# Nanobody mutations at the interface with RsfS

The target was ribosomal silencing factor RsfS from Bacteroidia.

Target sequence: MLKTEQVVNKIIEALEDNKAHRIVKIDLRKIENCFCSFFVICHGTSGTHIAGLTDAVEEKVREDLDERPFHIEGLNAAQWVVVDYGDIVVHIFEKELRDYYQLEDFWADAQITEIAGEPEMLTYSGYHTTNGTN

Starting nanobody, numbered sequentially along the chain: QVQLQESGGGLVQAGGSLRLSCAASERLSSLLAVGWYRQAPGKEREFVATISNNGITVYADSVKGRFTISRDNAKNTVYLQMNSLKPEDTAVYYCAAERFSRSGPDEYWGQGTQVTVSS

Structure prediction before any mutation:
């Protein structure tokens, strides 16, 4: 497994473990004139959650792979955070801003993988629900 | 670099209409969003309207129902249709675009076009 793929997998693991929503991996390696090989896109539920996701990614990638981002942008507002690992760029949105920009649609010709993590919550129809308390 | 050229400004009487155009140097499909801002003398620049790449529009409360933002991808142009103009709409109108970069959105601005609404 290439080092870049190891870093991508670790980023996704950190996001899943911290309950990021709709984690999407975009493989850009066959796209002409791209500045990186992968995007990882997700959203959080609040500015606090988005900041927590950012911290979790940094910590896990540093601890497990000894890699650090070159740059983190947007953390003060925590509405769209970019974590730049060079060949991998992570985008952590608030939901409303993700829906406005729909960044993944720019790369519709790329190989896009939605991560089969936790499903969208079935608030009123299933046993697997989020009740907001635990 | 994204270059933006506004046009369509001018003098118009109150109650009248103008359509502003913003021509972009890149295809509109490569921009995250394009919008309009305005600055009246002695005031701070304020948001007017934006349209995202997927056609989602947002308007300032002061222009809702009177202004319509639209895009024409074939002409690489974003429009602001301004109806029922009031003297308080007098300002320099700037086109602004957001372009994706590895650091998030980069902003680019036009040089502005003057809109003057006489009473």
């Amino acid at each position: 497994m290439l080092k870049t793929e190891q870093v991508v997998n670790k980023i996704i693991e950190a996001l899943e473990d911290n309950k990021a929503h709709r984690i999407v991996k975009i493989d850009l390696r066959k796209i002409e004139n791209c500045f990186c090989s992968f995007f990882v896109i997700c959203h959080g539920t609040s500015g606090t959650h988005i900041a927590g996701l950012t911290d979790a990614v940094e910590e896990k990638v540093r601890e497990d792979l000894d890699e650090r981002p070159f740059h983190i942008e947007g953390l003060n507002a925590a509405q769209w955070v970019v974590v730049d690992y060079g060949d991998i760029v992570v985008h952590i949105f608030e939901k409303e801003l993700r829906d406005y920009y729909q960044l993944e649609d720019f790369w519709a010709d790329a190989q896009i993988t939605e991560i089969a993590g936790e499903p969208e919550m079935l608030t009123y129809s299933g046993y697997h629900t989020t009740n907001g308390t635990n | 670099q994204v270059q933006l050229q506004e046009s369509g400004g001018g003098l118009v009487q109150a109650g009248g209409s103008l359509r502003l155009s913003c021509a972009a140097s890149e295809r509109l499909s490569s921009l995250l969003a394009v919008g309009w801002y305005r600055q009246a003398p002695g005031k701070e620049r304020e948001f007017v309207a934006t349209i995202s790449n997927n056609g989602i529009t947002v308007y300032a409360d002061s222009v809702k129902g009177r202004f319509t933002i639209s895009r024409d991808n074939a002409k690489n142009t974003v429009y602001l249709q301004m109806n029922s103009l009031k003297p308080e709409d007098t300002a320099v109108y700037y086109c602004a675009a957001e372009r994706f970069s590895r650091s998030g959105p980069d902003e680019y601005w036009g040089q502005g076009t003057q809109v003057t609404v006489s009473s």

All structures and outcomes were computed rather than measured, with each effect judged by comparing predicted interfaces.

## CDR2 and the CDR3 periphery

Round 1 mutated binder Asn53 to Arg, Ser103 to Gly and Glu107 to Arg. Asn53 had rested against target Phe106, while Ser103 made only marginal contact and Glu107 none that persisted. The prediction was that this variant, if tested, should come out ahead of the starting design, and it became the parent sequence. Arg53 still met target Phe106, and binder Thr50 gained packing against target Tyr100, but no single mutation could be credited.

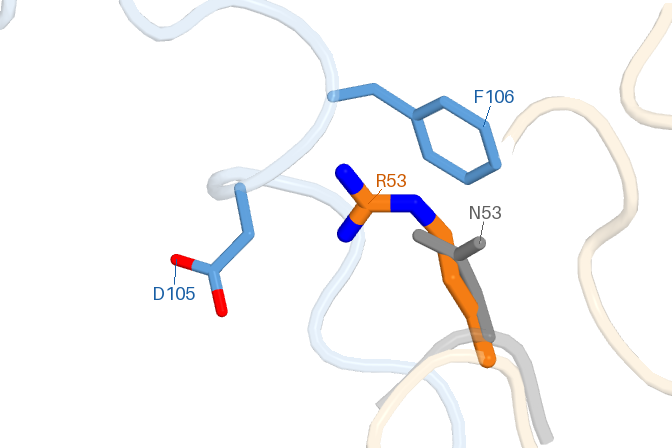
Asn53 to Arg beside target Asp105 and Phe106, with the old side chain gray, the new one orange and target residues blue. In every panel, a dashed line is a polar contact in that particular model; the discussion ignores those that don't recur across predictions.

Round 2 changed Ile56 to Arg, Ser101 to Thr and Pro105 to Ala. The original residues had respectively contacted target Tyr100, grazed Phe35 and leaned on Trp80. The modelled interaction was preserved, and the parent sequence was kept. Arg56 added a hydrogen bond to the target Asp99 backbone, with no net benefit to the variant.

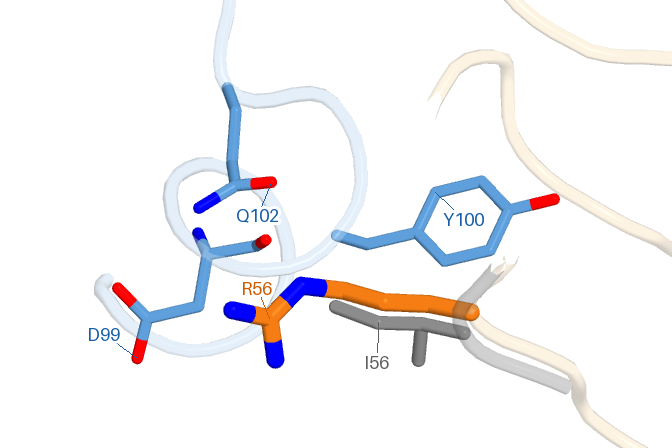
Ile56 to Arg with target Asp99, Tyr100 and Gln102.

Round 3 paired Ile56 to Arg with Asn54 to Glu. Asn54 had hydrogen-bonded to target Gln102 and Asp105. Per the model, the pair probably lowered affinity. Glu54 lost both bonds and brought a negative charge near target Asp105. That repulsion was the likelier cause, since Arg56 had appeared tolerable in round 2.

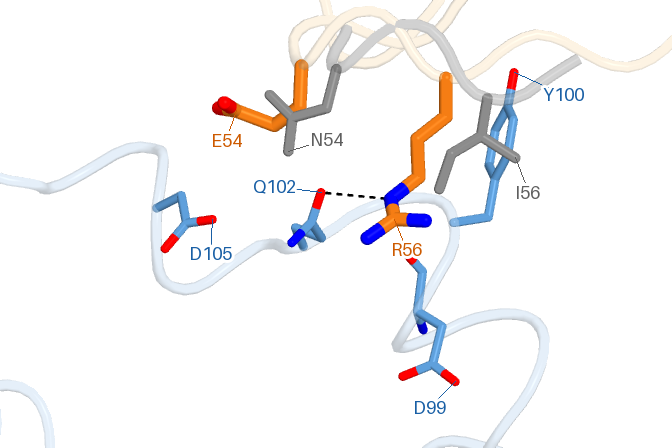
Asn54 to Glu and Ile56 to Arg with target Asp99, Tyr100, Gln102 and Asp105.

Round 4 mutated Ser52 to Thr and Ile56 to Tyr. Both original residues had touched target Tyr100, and Ser52 had hydrogen-bonded to it. The variant behaved in the prediction as a compromised binder. Tyr56 reached target Tyr127, but Thr52 lost the hydrogen bonds and binder Leu32 left target Trp80. The branched threonine may have fitted poorly.

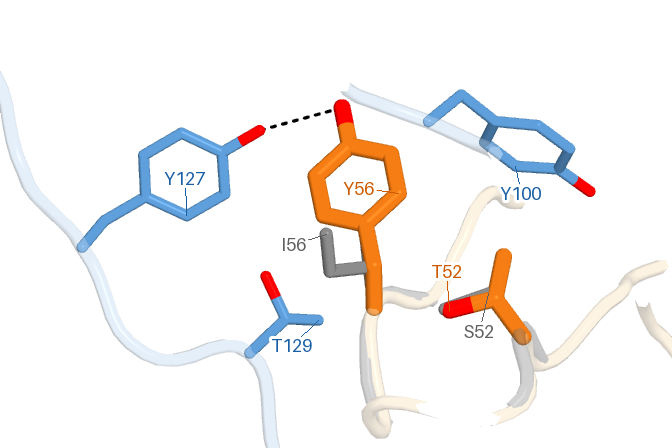
Ile56 to Tyr and Ser52 to Thr near target Tyr100 and Tyr127, with the old binder superimposed on the new pose.

Round 5 changed only Asn54 to Gly, removing the side chain that bonded to target Gln102 and Asp105. The computed outcome for target engagement was no change, and the parent sequence stayed. Gly54 merely grazed target Gln102, suggesting that those bonds contributed little overall.

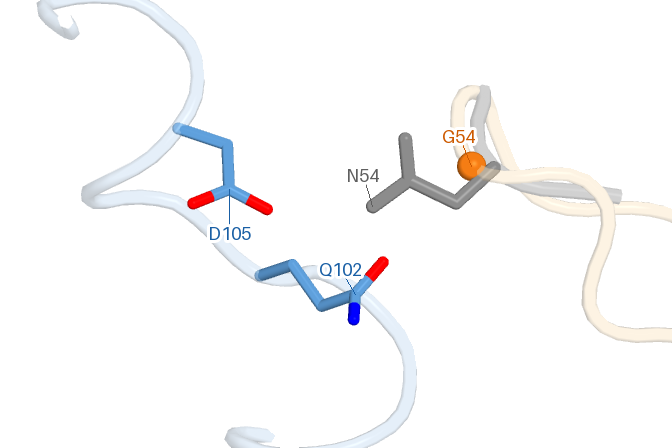
Asn54 to Gly with target Gln102 and Asp105.

## CDR3 and the surroundings of target Tyr100

Round 6 combined Ile56 to Arg, Glu98 to Leu and Arg102 to Pro. Glu98 had hydrogen-bonded to target Tyr101. Arg102 had formed a salt bridge with target Asp84 and bonded to the backbones of Phe35 and Gly86. The variant was expected to bind far less avidly than the parent sequence. It could not be placed reliably on the target, plausibly because leucine and proline cannot supply those polar bonds.

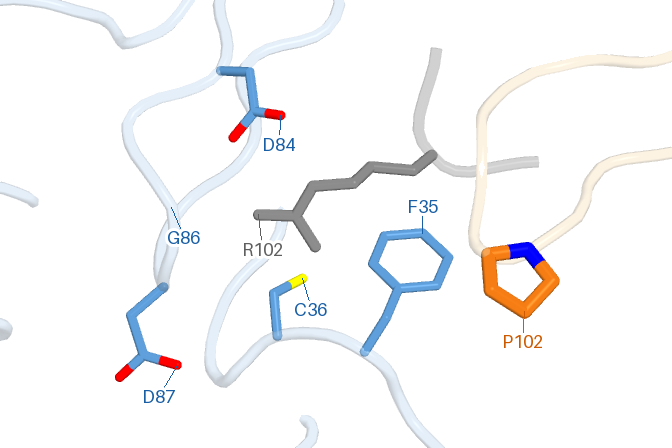
Arg102 to Pro, overlaid on the earlier design's pose, near target Phe35, Asp84 and Gly86.

Round 7 mutated Thr50 to Leu and Gly104 to Phe. Thr50 had hydrogen-bonded to target Tyr100, and Gly104 had brushed target Trp80 and Val82. If tested, the variant would be expected to fall far behind the parent sequence. No dependable binding arrangement emerged. Loss of the threonine hydroxyl, the rigid new ring, or both could have been responsible.

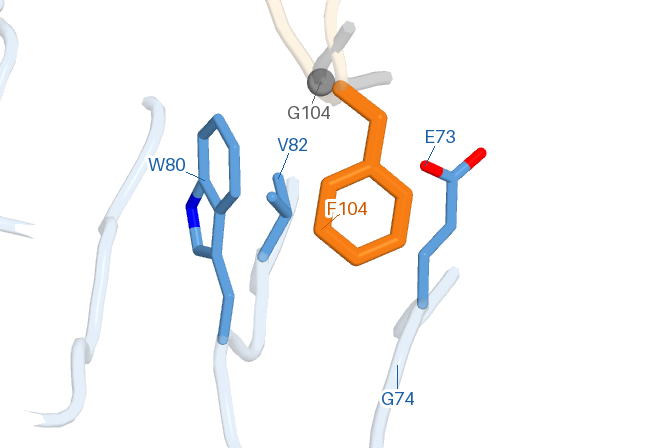
Gly104 to Phe with target Glu73, Trp80 and Val82.

Round 8 changed the same positions, Thr50 to Glu and Gly104 to Arg, together with Ser101 to Lys beside target Phe35. The predicted interaction was preserved, and the parent sequence was retained. Glu50 kept a hydrogen bond to target Tyr100, while Arg104 lay against target Glu73, Trp80 and Val82 and formed new hydrogen bonds. Contacts lost at binder Leu32, Ala33 and Ser52 may have offset the gains.

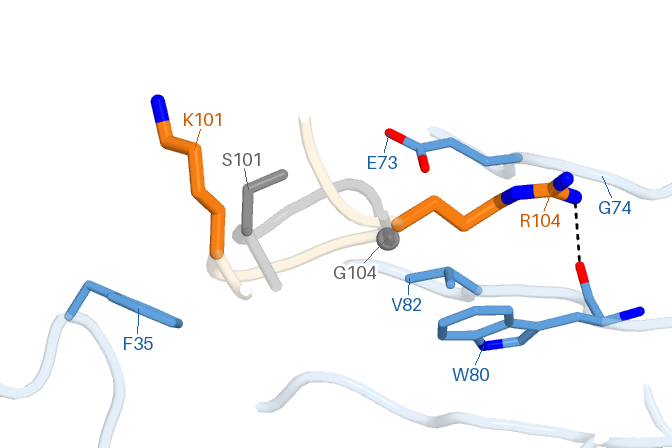
Gly104 to Arg and Ser101 to Lys with target Phe35, Glu73, Trp80 and Val82.

Round 9 mutated Ser30 to Gly and Ile51 to Phe, at positions that had only skimmed target Phe106 and Tyr100, respectively. Per the model, affinity probably fell. The contacts were essentially unchanged and did not explain the loss.

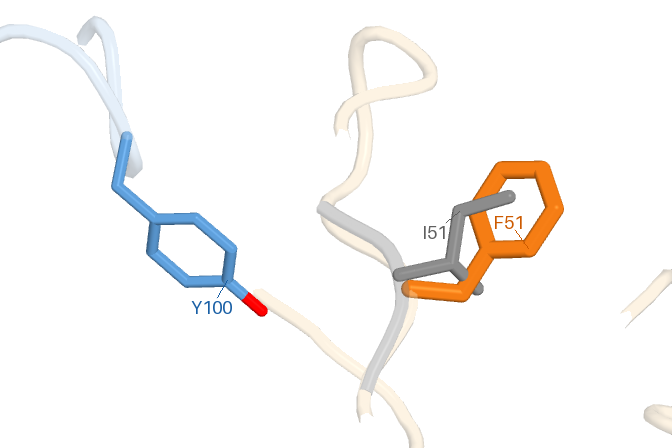
Ile51 to Phe beside target Tyr100.

Round 10 changed Ile51 to Asp and Ile56 to Val, both beside target Tyr100. The variant was modelled as a compromised binder. Val56 still contacted that tyrosine, but binder Thr50 no longer packed against it. Together with round 9, this suggested that Ile51 might support the shape of CDR2, although it was never mutated alone.

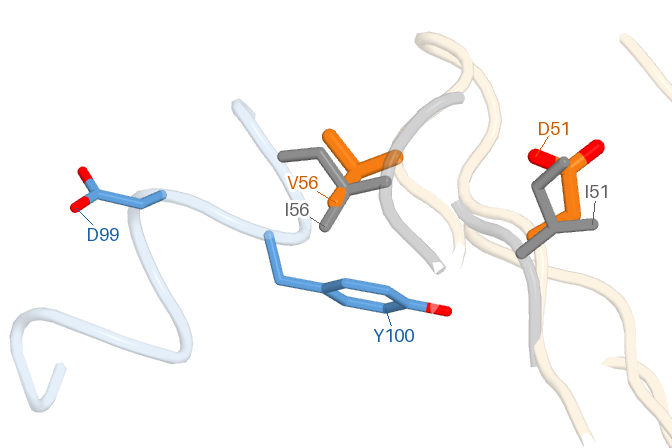
Ile56 to Val and Ile51 to Asp with target Asp99 and Tyr100.

Round 11 combined Asn54 to Gly with Pro105 to Val. Asn54 had bonded to target Gln102 and Asp105, and Pro105 had rested on target Trp80. The computed outcome for engagement was an improvement, and the variant became the parent sequence. Val105 kept the contact with target Trp80, while binder Leu32 and Phe100 lost theirs and Gly54 made no hydrogen bonds. Because Gly54 alone had been neutral, the gain probably required valine, perhaps through a better fit against the tryptophan ring.

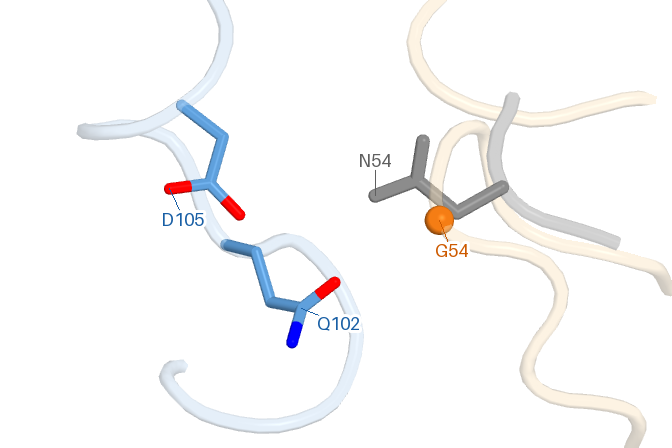
Asn54 to Gly beside target Gln102 and Asp105.

Round 12 mutated Glu98 to Arg, reversing the charge of the residue bonded to target Tyr101. The variant was predicted to bind far less avidly than the parent sequence. No reliable complex was obtained. As in round 6, the likely problem was the loss of a carboxylate able to accept a hydrogen bond from the tyrosine.

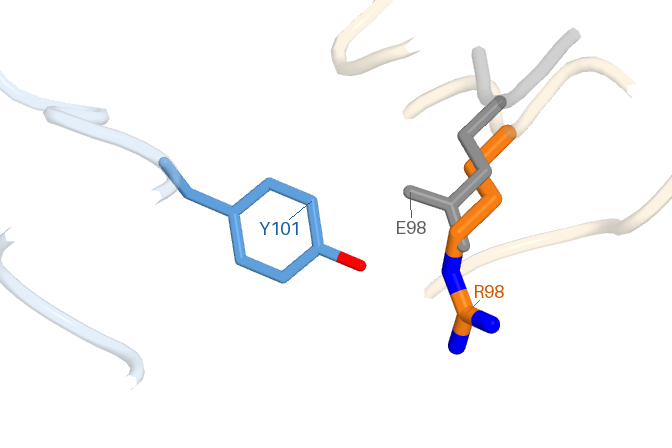
Glu98 to Arg beside target Tyr101.

Round 13 changed Gly104 to Met and Val105 to Phe. Gly104 had lightly touched target Trp80 and Val82, and Val105 had sat against that tryptophan. If tested, the variant would be expected to finish level with the parent sequence, which was kept. Met104 contacted target Glu73, Trp80 and Val82, Phe105 stayed on the tryptophan, and the binder shifted. This surface apparently accommodated extra bulk without rewarding it.

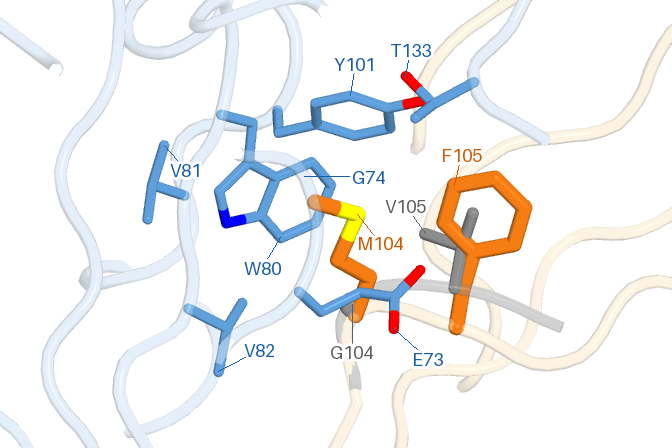
Gly104 to Met and Val105 to Phe with target Glu73, Trp80 and Val82.

## CDR2 and its flank

Round 14 mutated Ser52 to Val, removing a hydroxyl bonded to the target Tyr100 backbone. The modelled interaction was greatly weakened. The binder's position became uncertain. Along with the threonine in round 4, this suggested a need for a small, unbranched hydrogen-bond donor.

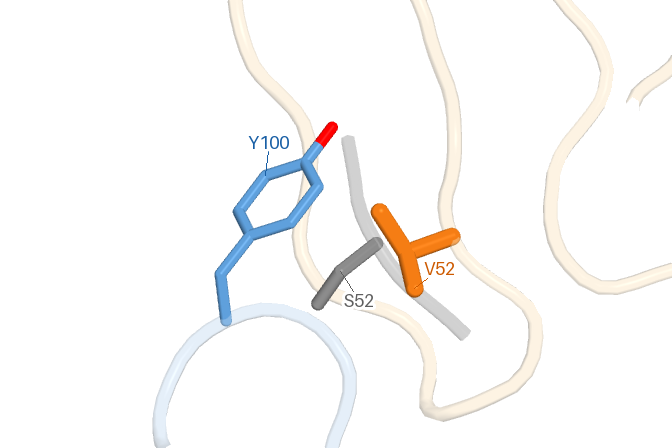
Ser52 to Val beside target Tyr100.

Round 15 changed Tyr59 to Phe, at a position without lasting target contact. Per the model, this probably did not alter affinity, and it was not carried forward. Phe59 likewise made no stable contact, so the hydroxyl appeared dispensable.

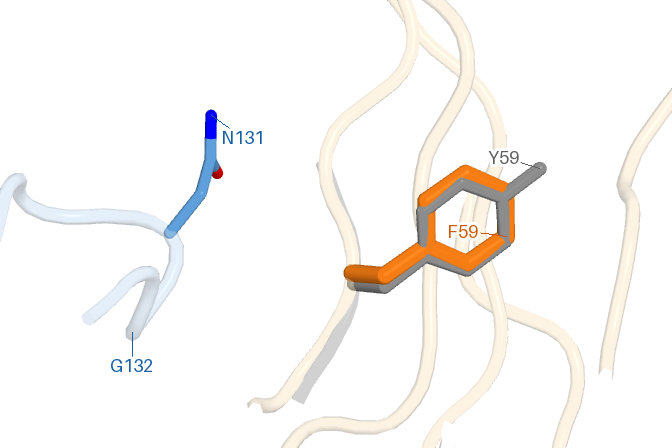
Tyr59 to Phe with target Asn131 and Gly132.

## CDR1, CDR3 and the hydrophobic patch at target Phe106

Round 16 mutated binder Phe100 to Leu. The ring had nestled among target Phe35, Phe39, His91, Leu103 and Trp107. The variant behaved as an improved binder in the prediction and became the parent sequence. Leu100 exchanged the contact with target His91 for one with Phe106, suggesting that the smaller side chain fitted this hydrophobic patch better.

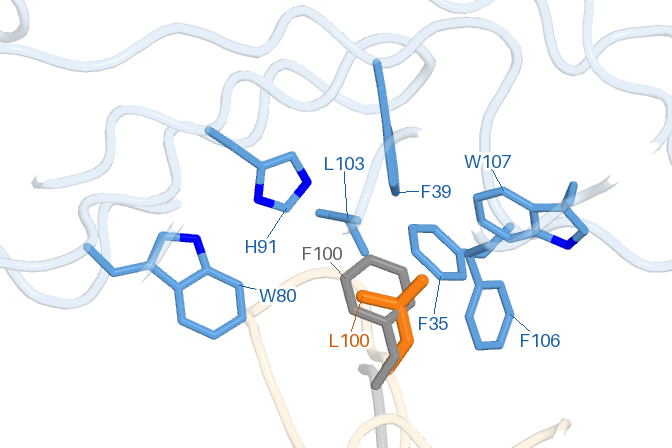
Phe100 to Leu among target Phe35, Phe39, His91, Leu103, Phe106 and Trp107.

Round 17 combined Ser30 to Trp, Gly54 to Asn and Leu100 to Met. The first two positions had grazed target Phe106 and Gln102, respectively, while Leu100 occupied the hydrophobic patch. The computed outcome for engagement was a loss. Met100 kept the same partners, Asn54 regained its hydrogen bonds and Trp30 remained marginal, so the contacts offered no explanation.

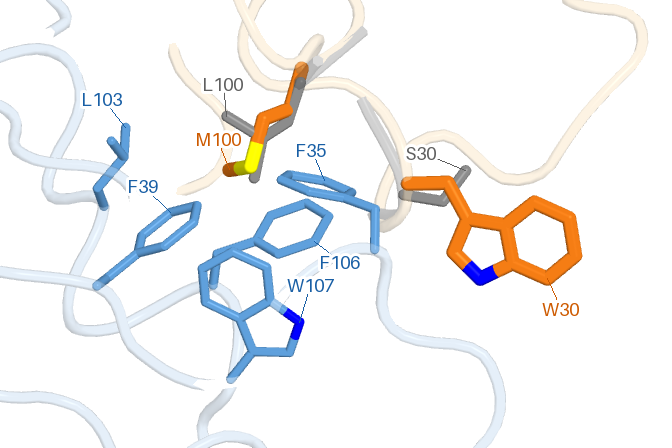
Leu100 to Met and Ser30 to Trp with target Phe35, Phe39, Leu103, Phe106 and Trp107.

Round 18 changed Leu32 to Gln, replacing a side chain that lay against target Tyr101 and Phe106. The variant was expected to bind about as well as the parent sequence and was not adopted. Gln32 retained only target Tyr101, implying that the other contact mattered little.

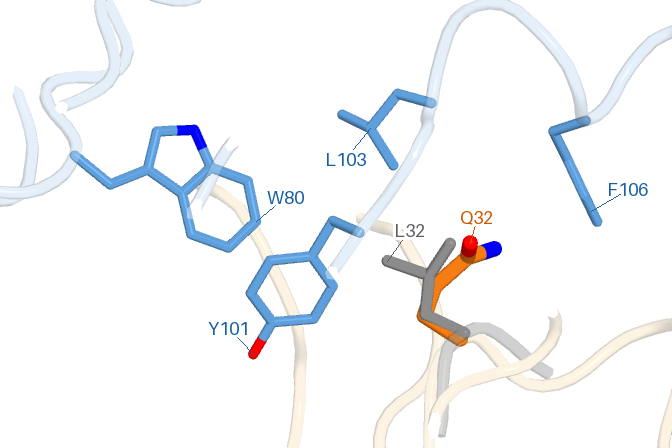
Leu32 to Gln with target Trp80, Tyr101, Leu103 and Phe106.

## The whole interface

The best design came from round 16 and was predicted to bind far better than the start. It carried Asn53 to Arg, Asn54 to Gly, Phe100 to Leu, Ser103 to Gly, Pro105 to Val and Glu107 to Arg.

Final sequence: QVQLQESGGGLVQAGGSLRLSCAASERLSSLLAVGWYRQAPGKEREFVATISRGGITVYADSVKGRFTISRDNAKNTVYLQMNSLKPEDTAVYYCAAERLSRGGVDRYWGQGTQVTVSS

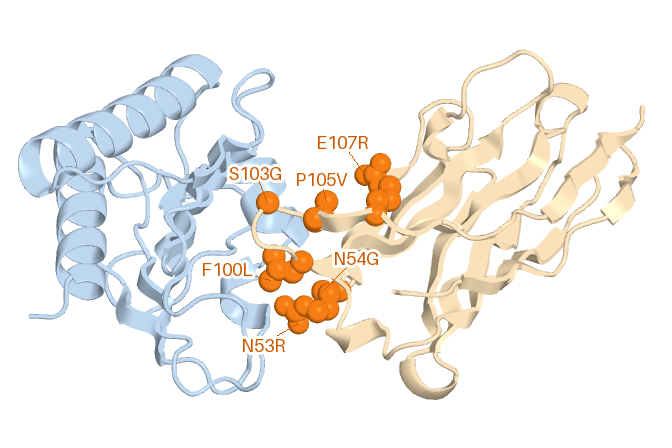
The final complex, with the target pale blue, the binder pale orange and side chains differing from the start as orange spheres.

The predictions favored moderately sized aliphatic side chains in CDR3: leucine at binder position 100 among target Phe35, Phe39, Leu103, Phe106 and Trp107, and valine at 105, introduced with Gly54, against target Trp80. They also favored keeping specific polar partners. Binder Ser52 and Thr50 bonded to target Tyr100, and binder Glu98 to target Tyr101. Binder Arg102 paired with target Asp84, and binder Arg53 bonded to the target backbone at Gln102 and Asp105. Binder Ala33, Ile56 and Val58 supplied nonpolar packing around target Tyr100.

The changes most clearly disfavored were valine at binder position 52 and charge reversal at 98. Combined mutations also argued, less directly, against replacing Ile51, removing the polar groups at 50 or 102, and placing an acid at 54 near target Asp105. Larger side chains at binder positions 56 and 104 could add contacts, but no variant carrying them improved predicted binding.